A phenylalanine flanked by an isoleucine and a glutamate marks one edge of this site on a DUF4351 domain-containing protein from Lutispora sp. The rest is helical surface, with leucines bordered by charged side chains.

Target sequence: MEMLKKISADEELREKYAAREKARLDAISSLKFAEMKGMEKGKAEGRAEGRAEGKAEGRAELLIRLLSKKFGVLPTPLEDSIRNAALPVLDLLAENIFELNSIDEVIRLIDENK

Starting design, a 76-residue minibinder: SEMIETVLEMAKETREMAKAGNIKEAKKKAREALKLARKTGDPDVIKSILILLVAVFILSDEGDDEEAEALIKELN

All structures and binding effects described here were computed, and none was measured.

At the start, the binder's third helix laid Ile51, Val54, Ala55, Ile58 and Leu59 across the target's Leu62, Leu63, Leu66, Ala94 and Ile97. Its first helix reached target residues Glu95 to Glu99, and its fourth faced target Arg65 and Lys69. Each mutant was made from the incumbent, the best design so far, and compared with it.

Ile58Asn + Asn76Asp ranked worse. Asn58 added a hydrogen bond to the backbone of target Arg59 but lost the isoleucine's packing on target Leu63, while Asp76 formed a salt bridge with target Lys69. The polar additions may not have repaid the loss of hydrophobic contact.

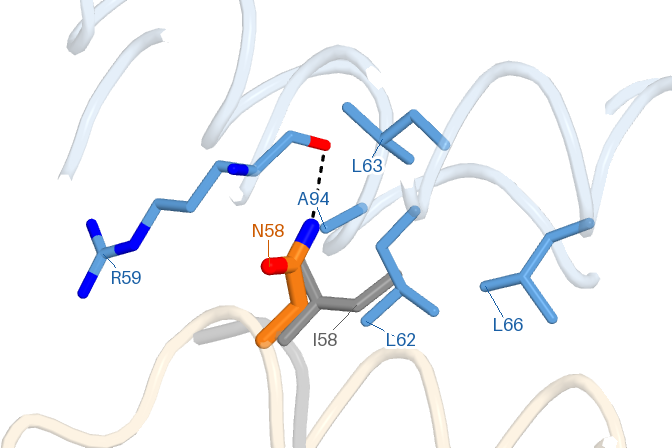
Ile58Asn, old side chain in gray and new in orange, with target residues including Arg59, Leu62 and Leu63 in blue. These views use one predicted model apiece and draw its polar contacts as dashes; the text goes by what most predictions agree on, which may be fewer bonds.

Glu2Pro + Lys47Arg was computed to be favorable and became the incumbent. Lys47 had only grazed target Lys69, whereas the longer arginine hydrogen-bonded to its backbone. Position 2 made no steady contact, so Arg47 was the likelier contributor, though it was not tested alone.

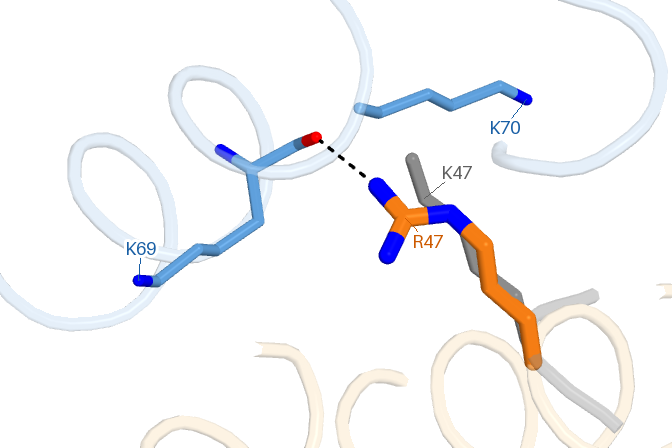
Lys47Arg beside target Lys69 and Lys70.

Lys19Asn + Ser60Glu was far inferior by the score and yielded no reliable complex. Lys19 had packed on target Glu95, hydrogen-bonded to Asn96 and paired with Glu99; Ser60 had made a backbone hydrogen bond to target Arg59. A short, neutral asparagine probably could not span the lysine's partners.

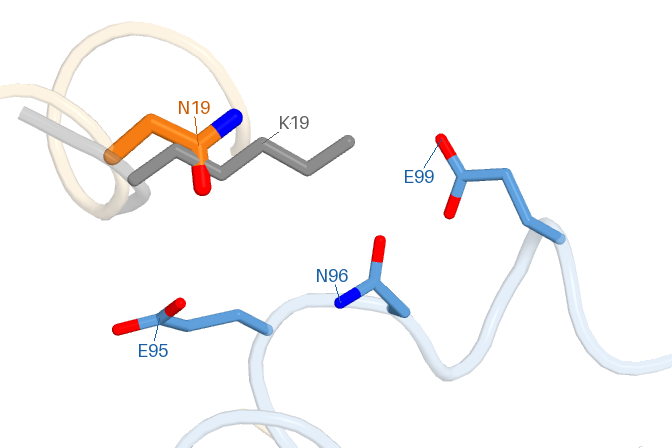
Lys19Asn laid onto the earlier pose, near target Glu95, Asn96 and Glu99.

Ala18Tyr + Lys19Phe + Asn76Asp brought a large predicted loss. Both rings packed on target Glu95, Tyr18 also hydrogen-bonded to it, and Asp76 paired with target Lys69. However, phenylalanine could not reproduce Lys19's polar bonds, and binder residues 59 and 60 lost their backbone bonds to target Arg59.

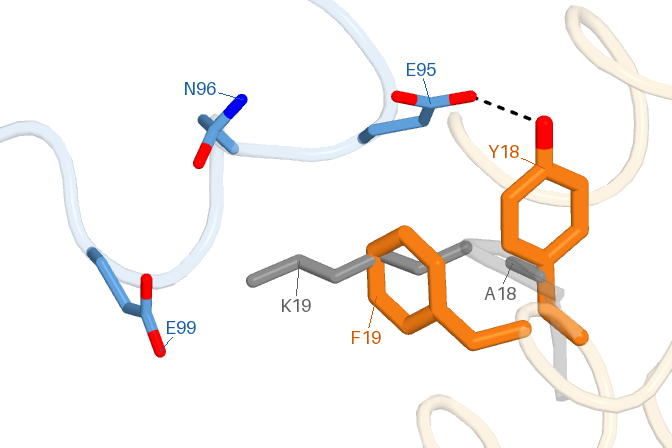
Lys19Phe and Ala18Tyr with target Glu95, Asn96 and Glu99.

Arg15Lys + Arg47Leu ranked far worse, and its placement was uncertain. Arg15 had rested on target Phe98, and leucine's side chain could not donate Arg47's hydrogen bond. Either change could have been responsible.

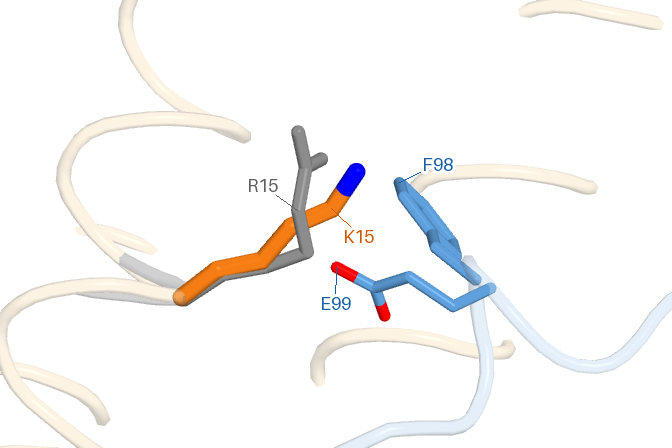
Arg15Lys laid onto the earlier pose, beside target Phe98 and Glu99.

Arg15Leu + Lys19His + Lys73Trp was expected to be a much weaker binder. Leu15 kept the packing on target Phe98, and Trp73 found no steady partner. His19 bonded to the backbone of target Glu95 but gave up Asn96 and Glu99, again suggesting that lysine's reach and charge mattered. Binder Ile51 also left target Ile97.

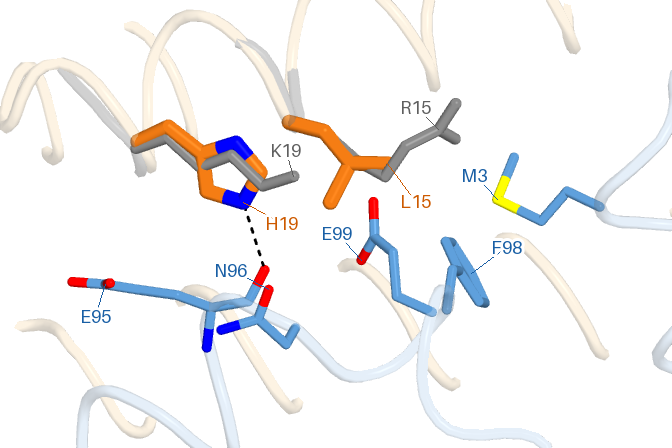
Lys19His and Arg15Leu near target Glu95, Asn96, Phe98 and Glu99, with the old binder laid onto the new pose.

Arg47Asn + Ala68Leu + Glu69Arg was computed to be strongly unfavorable. None of the new residues held a steady contact. Gone were Arg47's hydrogen bond, the packing of positions 68 and 69 on target Leu62, and Glu69's salt bridge with target Arg65, which an arginine would tend to repel.

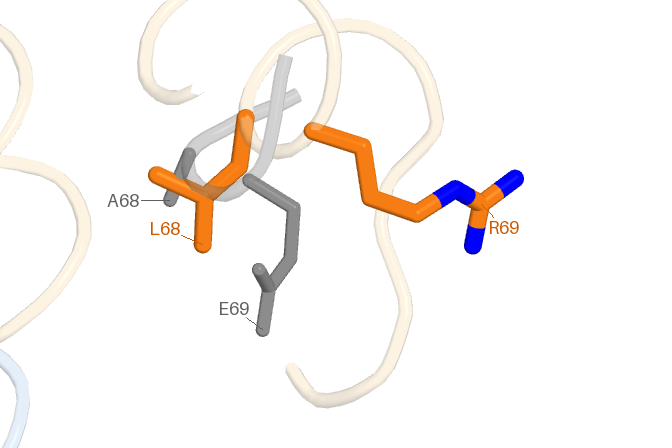
Glu69Arg and Ala68Leu, with the old binder laid onto the new pose and no target residue close enough to draw.

Leu52Val + Ala68Glu ranked far worse and docked differently. In the incumbent, Leu52 had packed on target Phe98 and Ala68 on target Leu62. Val52 made no steady contact, and Glu68 merely brushed Phe98. Shortening one nonpolar residue and charging another may have undermined the original fit.

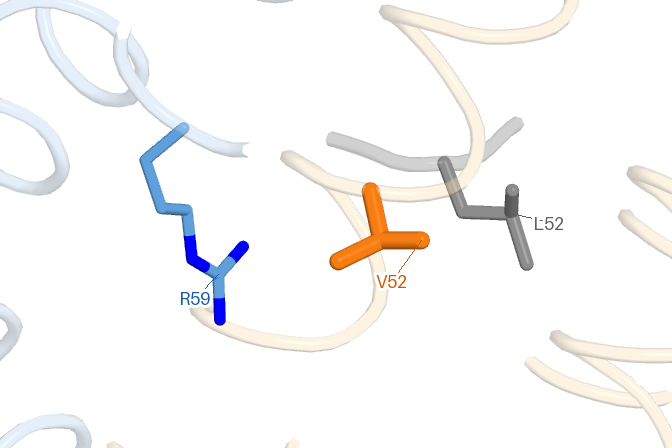
Leu52Val near target Arg59, with the old binder laid onto the new pose.

Ala18Arg + Lys19Arg + Glu69Asp gave a large predicted loss. Arg18 hardly met the target. Arg19 and Asp69 kept the salt bridges to target Glu99 and Arg65, but shed these positions' other contacts, and binder Ala55 left target Ala94 and Ile97. Conserving charge was apparently not enough.

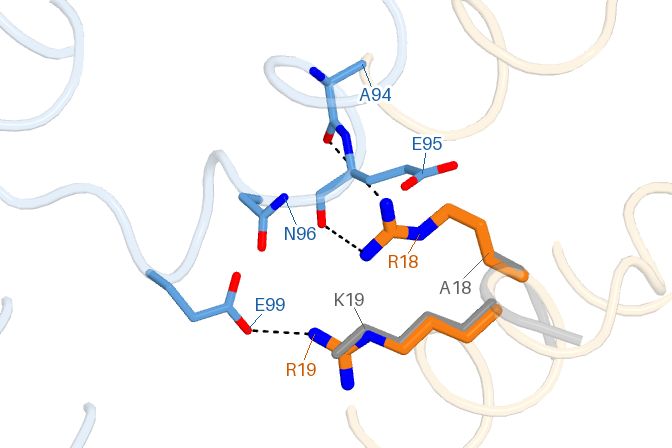
Lys19Arg and Ala18Arg near target Glu95, Asn96 and Glu99, with the old binder laid onto the new pose.

Arg15Gln + Ile72Leu was superior by the score and was carried forward. Where arginine had only packed on target Phe98, Gln15 also packed on Asn96 and hydrogen-bonded to the backbone of Ile97 and Phe98, a role suited to an amide. Leu72 kept target Arg65 and traded Lys69 for the hydrophobic Leu66. Binder Ala11 also settled against Phe98.

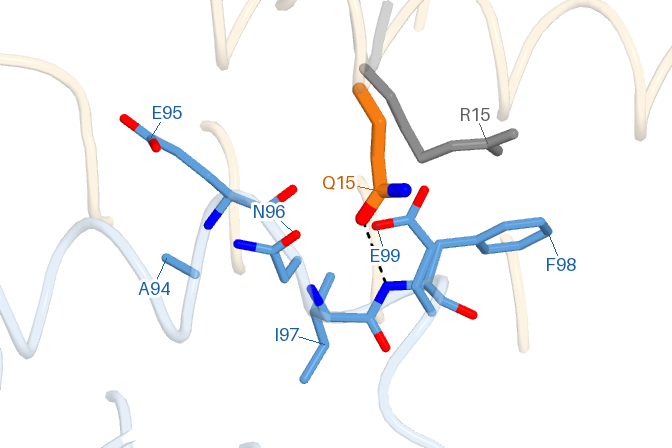
Arg15Gln beside target Asn96, Ile97 and Phe98.

Thr14Ile + Gln15Ala + Leu72Ile ranked about level, so the incumbent stayed. Position 14 remained out of contact, Ala15 lost the glutamine's bonds, and Ile72 returned from target Leu66 to Lys69. The contacts did not explain the tie, which cautioned against treating Gln15's bonds as essential.

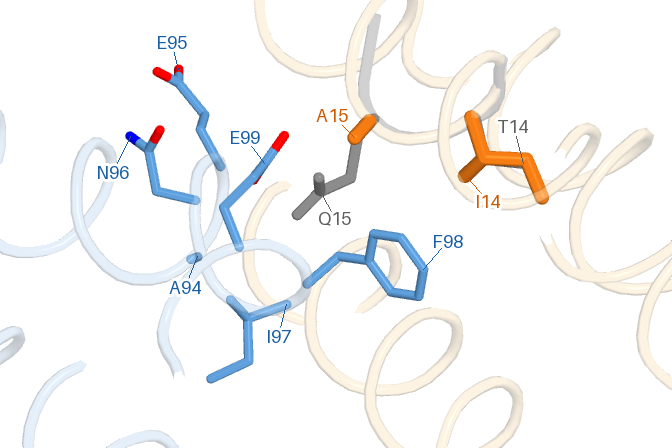
Gln15Ala and Thr14Ile near target Asn96, Ile97 and Phe98.

Ala18Gly + Ala55Trp was far inferior by the score, with no dependable docking. Ala55 had sat against target Ala94 and Ile97, probably leaving no room for tryptophan. Ala18 had only skimmed target Glu95, but glycine could have loosened its helix.

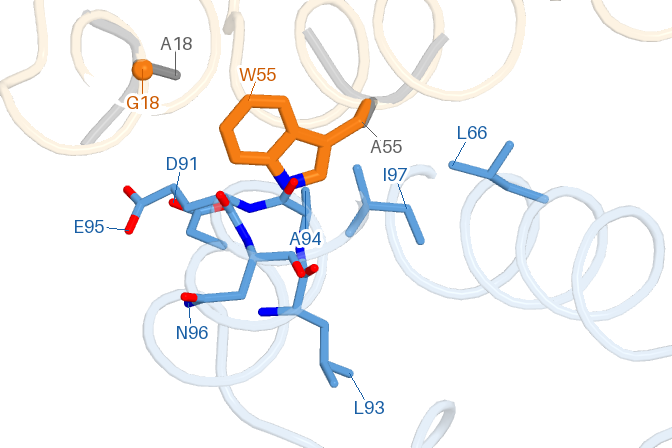
Ala55Trp and Ala18Gly laid onto the earlier pose, near target Ala94, Glu95 and Ile97.

Val54Ala + Glu69Asp + Leu72Ile was computed to be highly unfavorable. The binder shifted, and all three positions lost their hold on the target: 54 on Leu66, 69 on Leu62, and 72 on Arg65 and Leu66. Since Ile72 had been tolerated before, the two shortened side chains were the likelier causes.

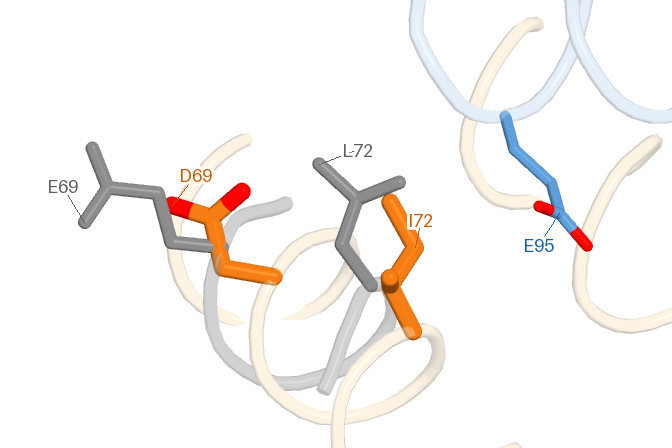
Leu72Ile and Glu69Asp near target Glu95, with the old binder laid onto the new pose.

Gln15Lys + Ile51Phe ranked far worse and could not be placed reliably. Ile51 had fitted among target Leu66, Lys70 and Ile97, where a rigid ring may have been too bulky. Lysine also replaced the amide that had bonded to the target backbone, so the cause remained ambiguous.

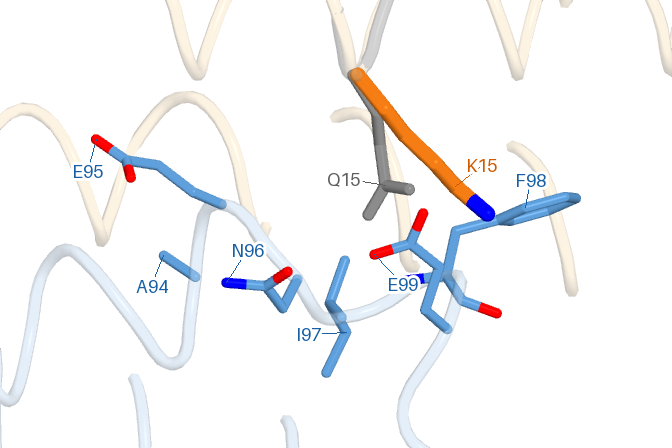
Gln15Lys laid onto the earlier pose, near target Asn96, Ile97 and Phe98.

Leu59Ile + Leu72Met made little predicted difference and was not kept. Ile59 held target Arg59 and Asp91 but lost Ala94 and Glu95. The flexible Met72 added target Lys69 to Arg65 and Leu66, perhaps compensating.

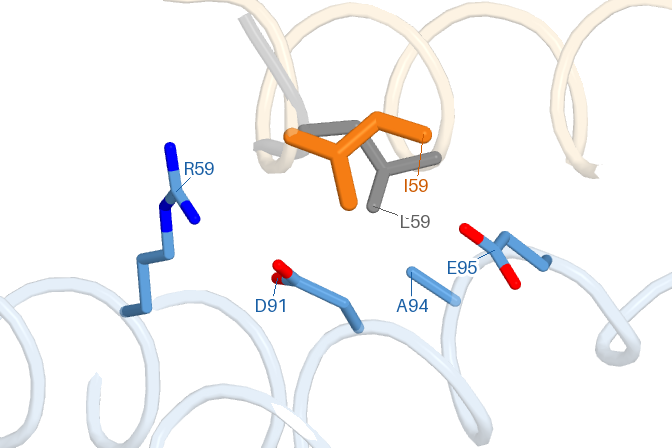
Leu59Ile with target Arg59, Asp91, Ala94 and Glu95.

Ala30Gly + Leu72Tyr + Lys73Glu produced a predicted gain and became the incumbent. Tyr72 gave up target Leu66, kept Arg65, and both packed on Leu62 and hydrogen-bonded to its backbone. Binder Leu52 regained target Phe98. Positions 30 and 73 made no steady contact, pointing to the tyrosine's ring and hydroxyl without isolating their effect.

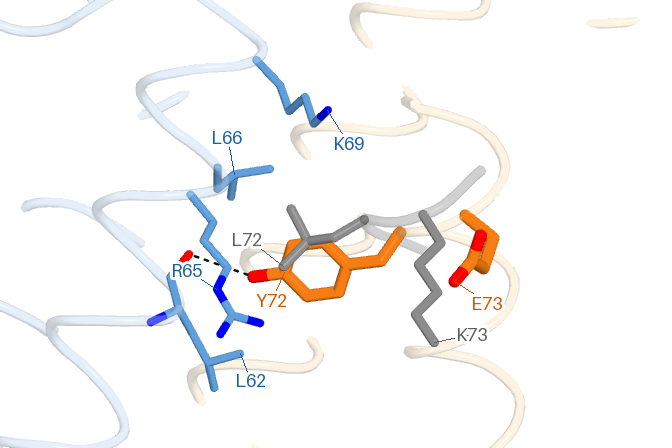
Leu72Tyr and Lys73Glu near target Leu62, Arg65, Leu66 and Lys69.

That design was the best overall, with a confidently modelled interface, and ranked far better than the start. It carried Glu2Pro + Arg15Gln + Ala30Gly + Lys47Arg + Ile72Tyr + Lys73Glu.

Final sequence: SPMIETVLEMAKETQEMAKAGNIKEAKKKGREALKLARKTGDPDVIRSILILLVAVFILSDEGDDEEAEALYEELN

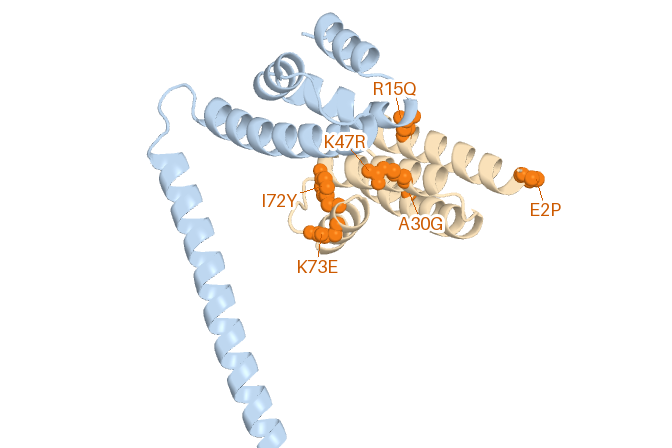
The whole final complex, target in pale blue and binder in pale orange, with side chains that differ from the start as orange spheres.

The predictions favored an aliphatic center on the binder: Ile51, Val54 and Ile58 against target Leu66 and its neighbors, a small Ala55 and Leu59 at target Ala94, and Leu52 with Ala11 at target Phe98. Around it they favored Lys19 at target Glu95 and Asn96, Arg47 at the backbone of target Lys69, and Tyr72 at target Leu62. Binder Asp61, never varied, paired with target Lys55 and Arg59. Position 15 accepted glutamine or alanine, and position 72 several hydrophobic residues.

Because every mutant combined changes, the cautions are inferences. The predictions argued against bulk at binder positions 51 and 55, shortening at 52 and 54, polarity at 58, lysine at 15, and replacing Lys19, Arg47, Ala68 or Glu69. They favored preserving the central packing while reaching for the target's backbone from the rim.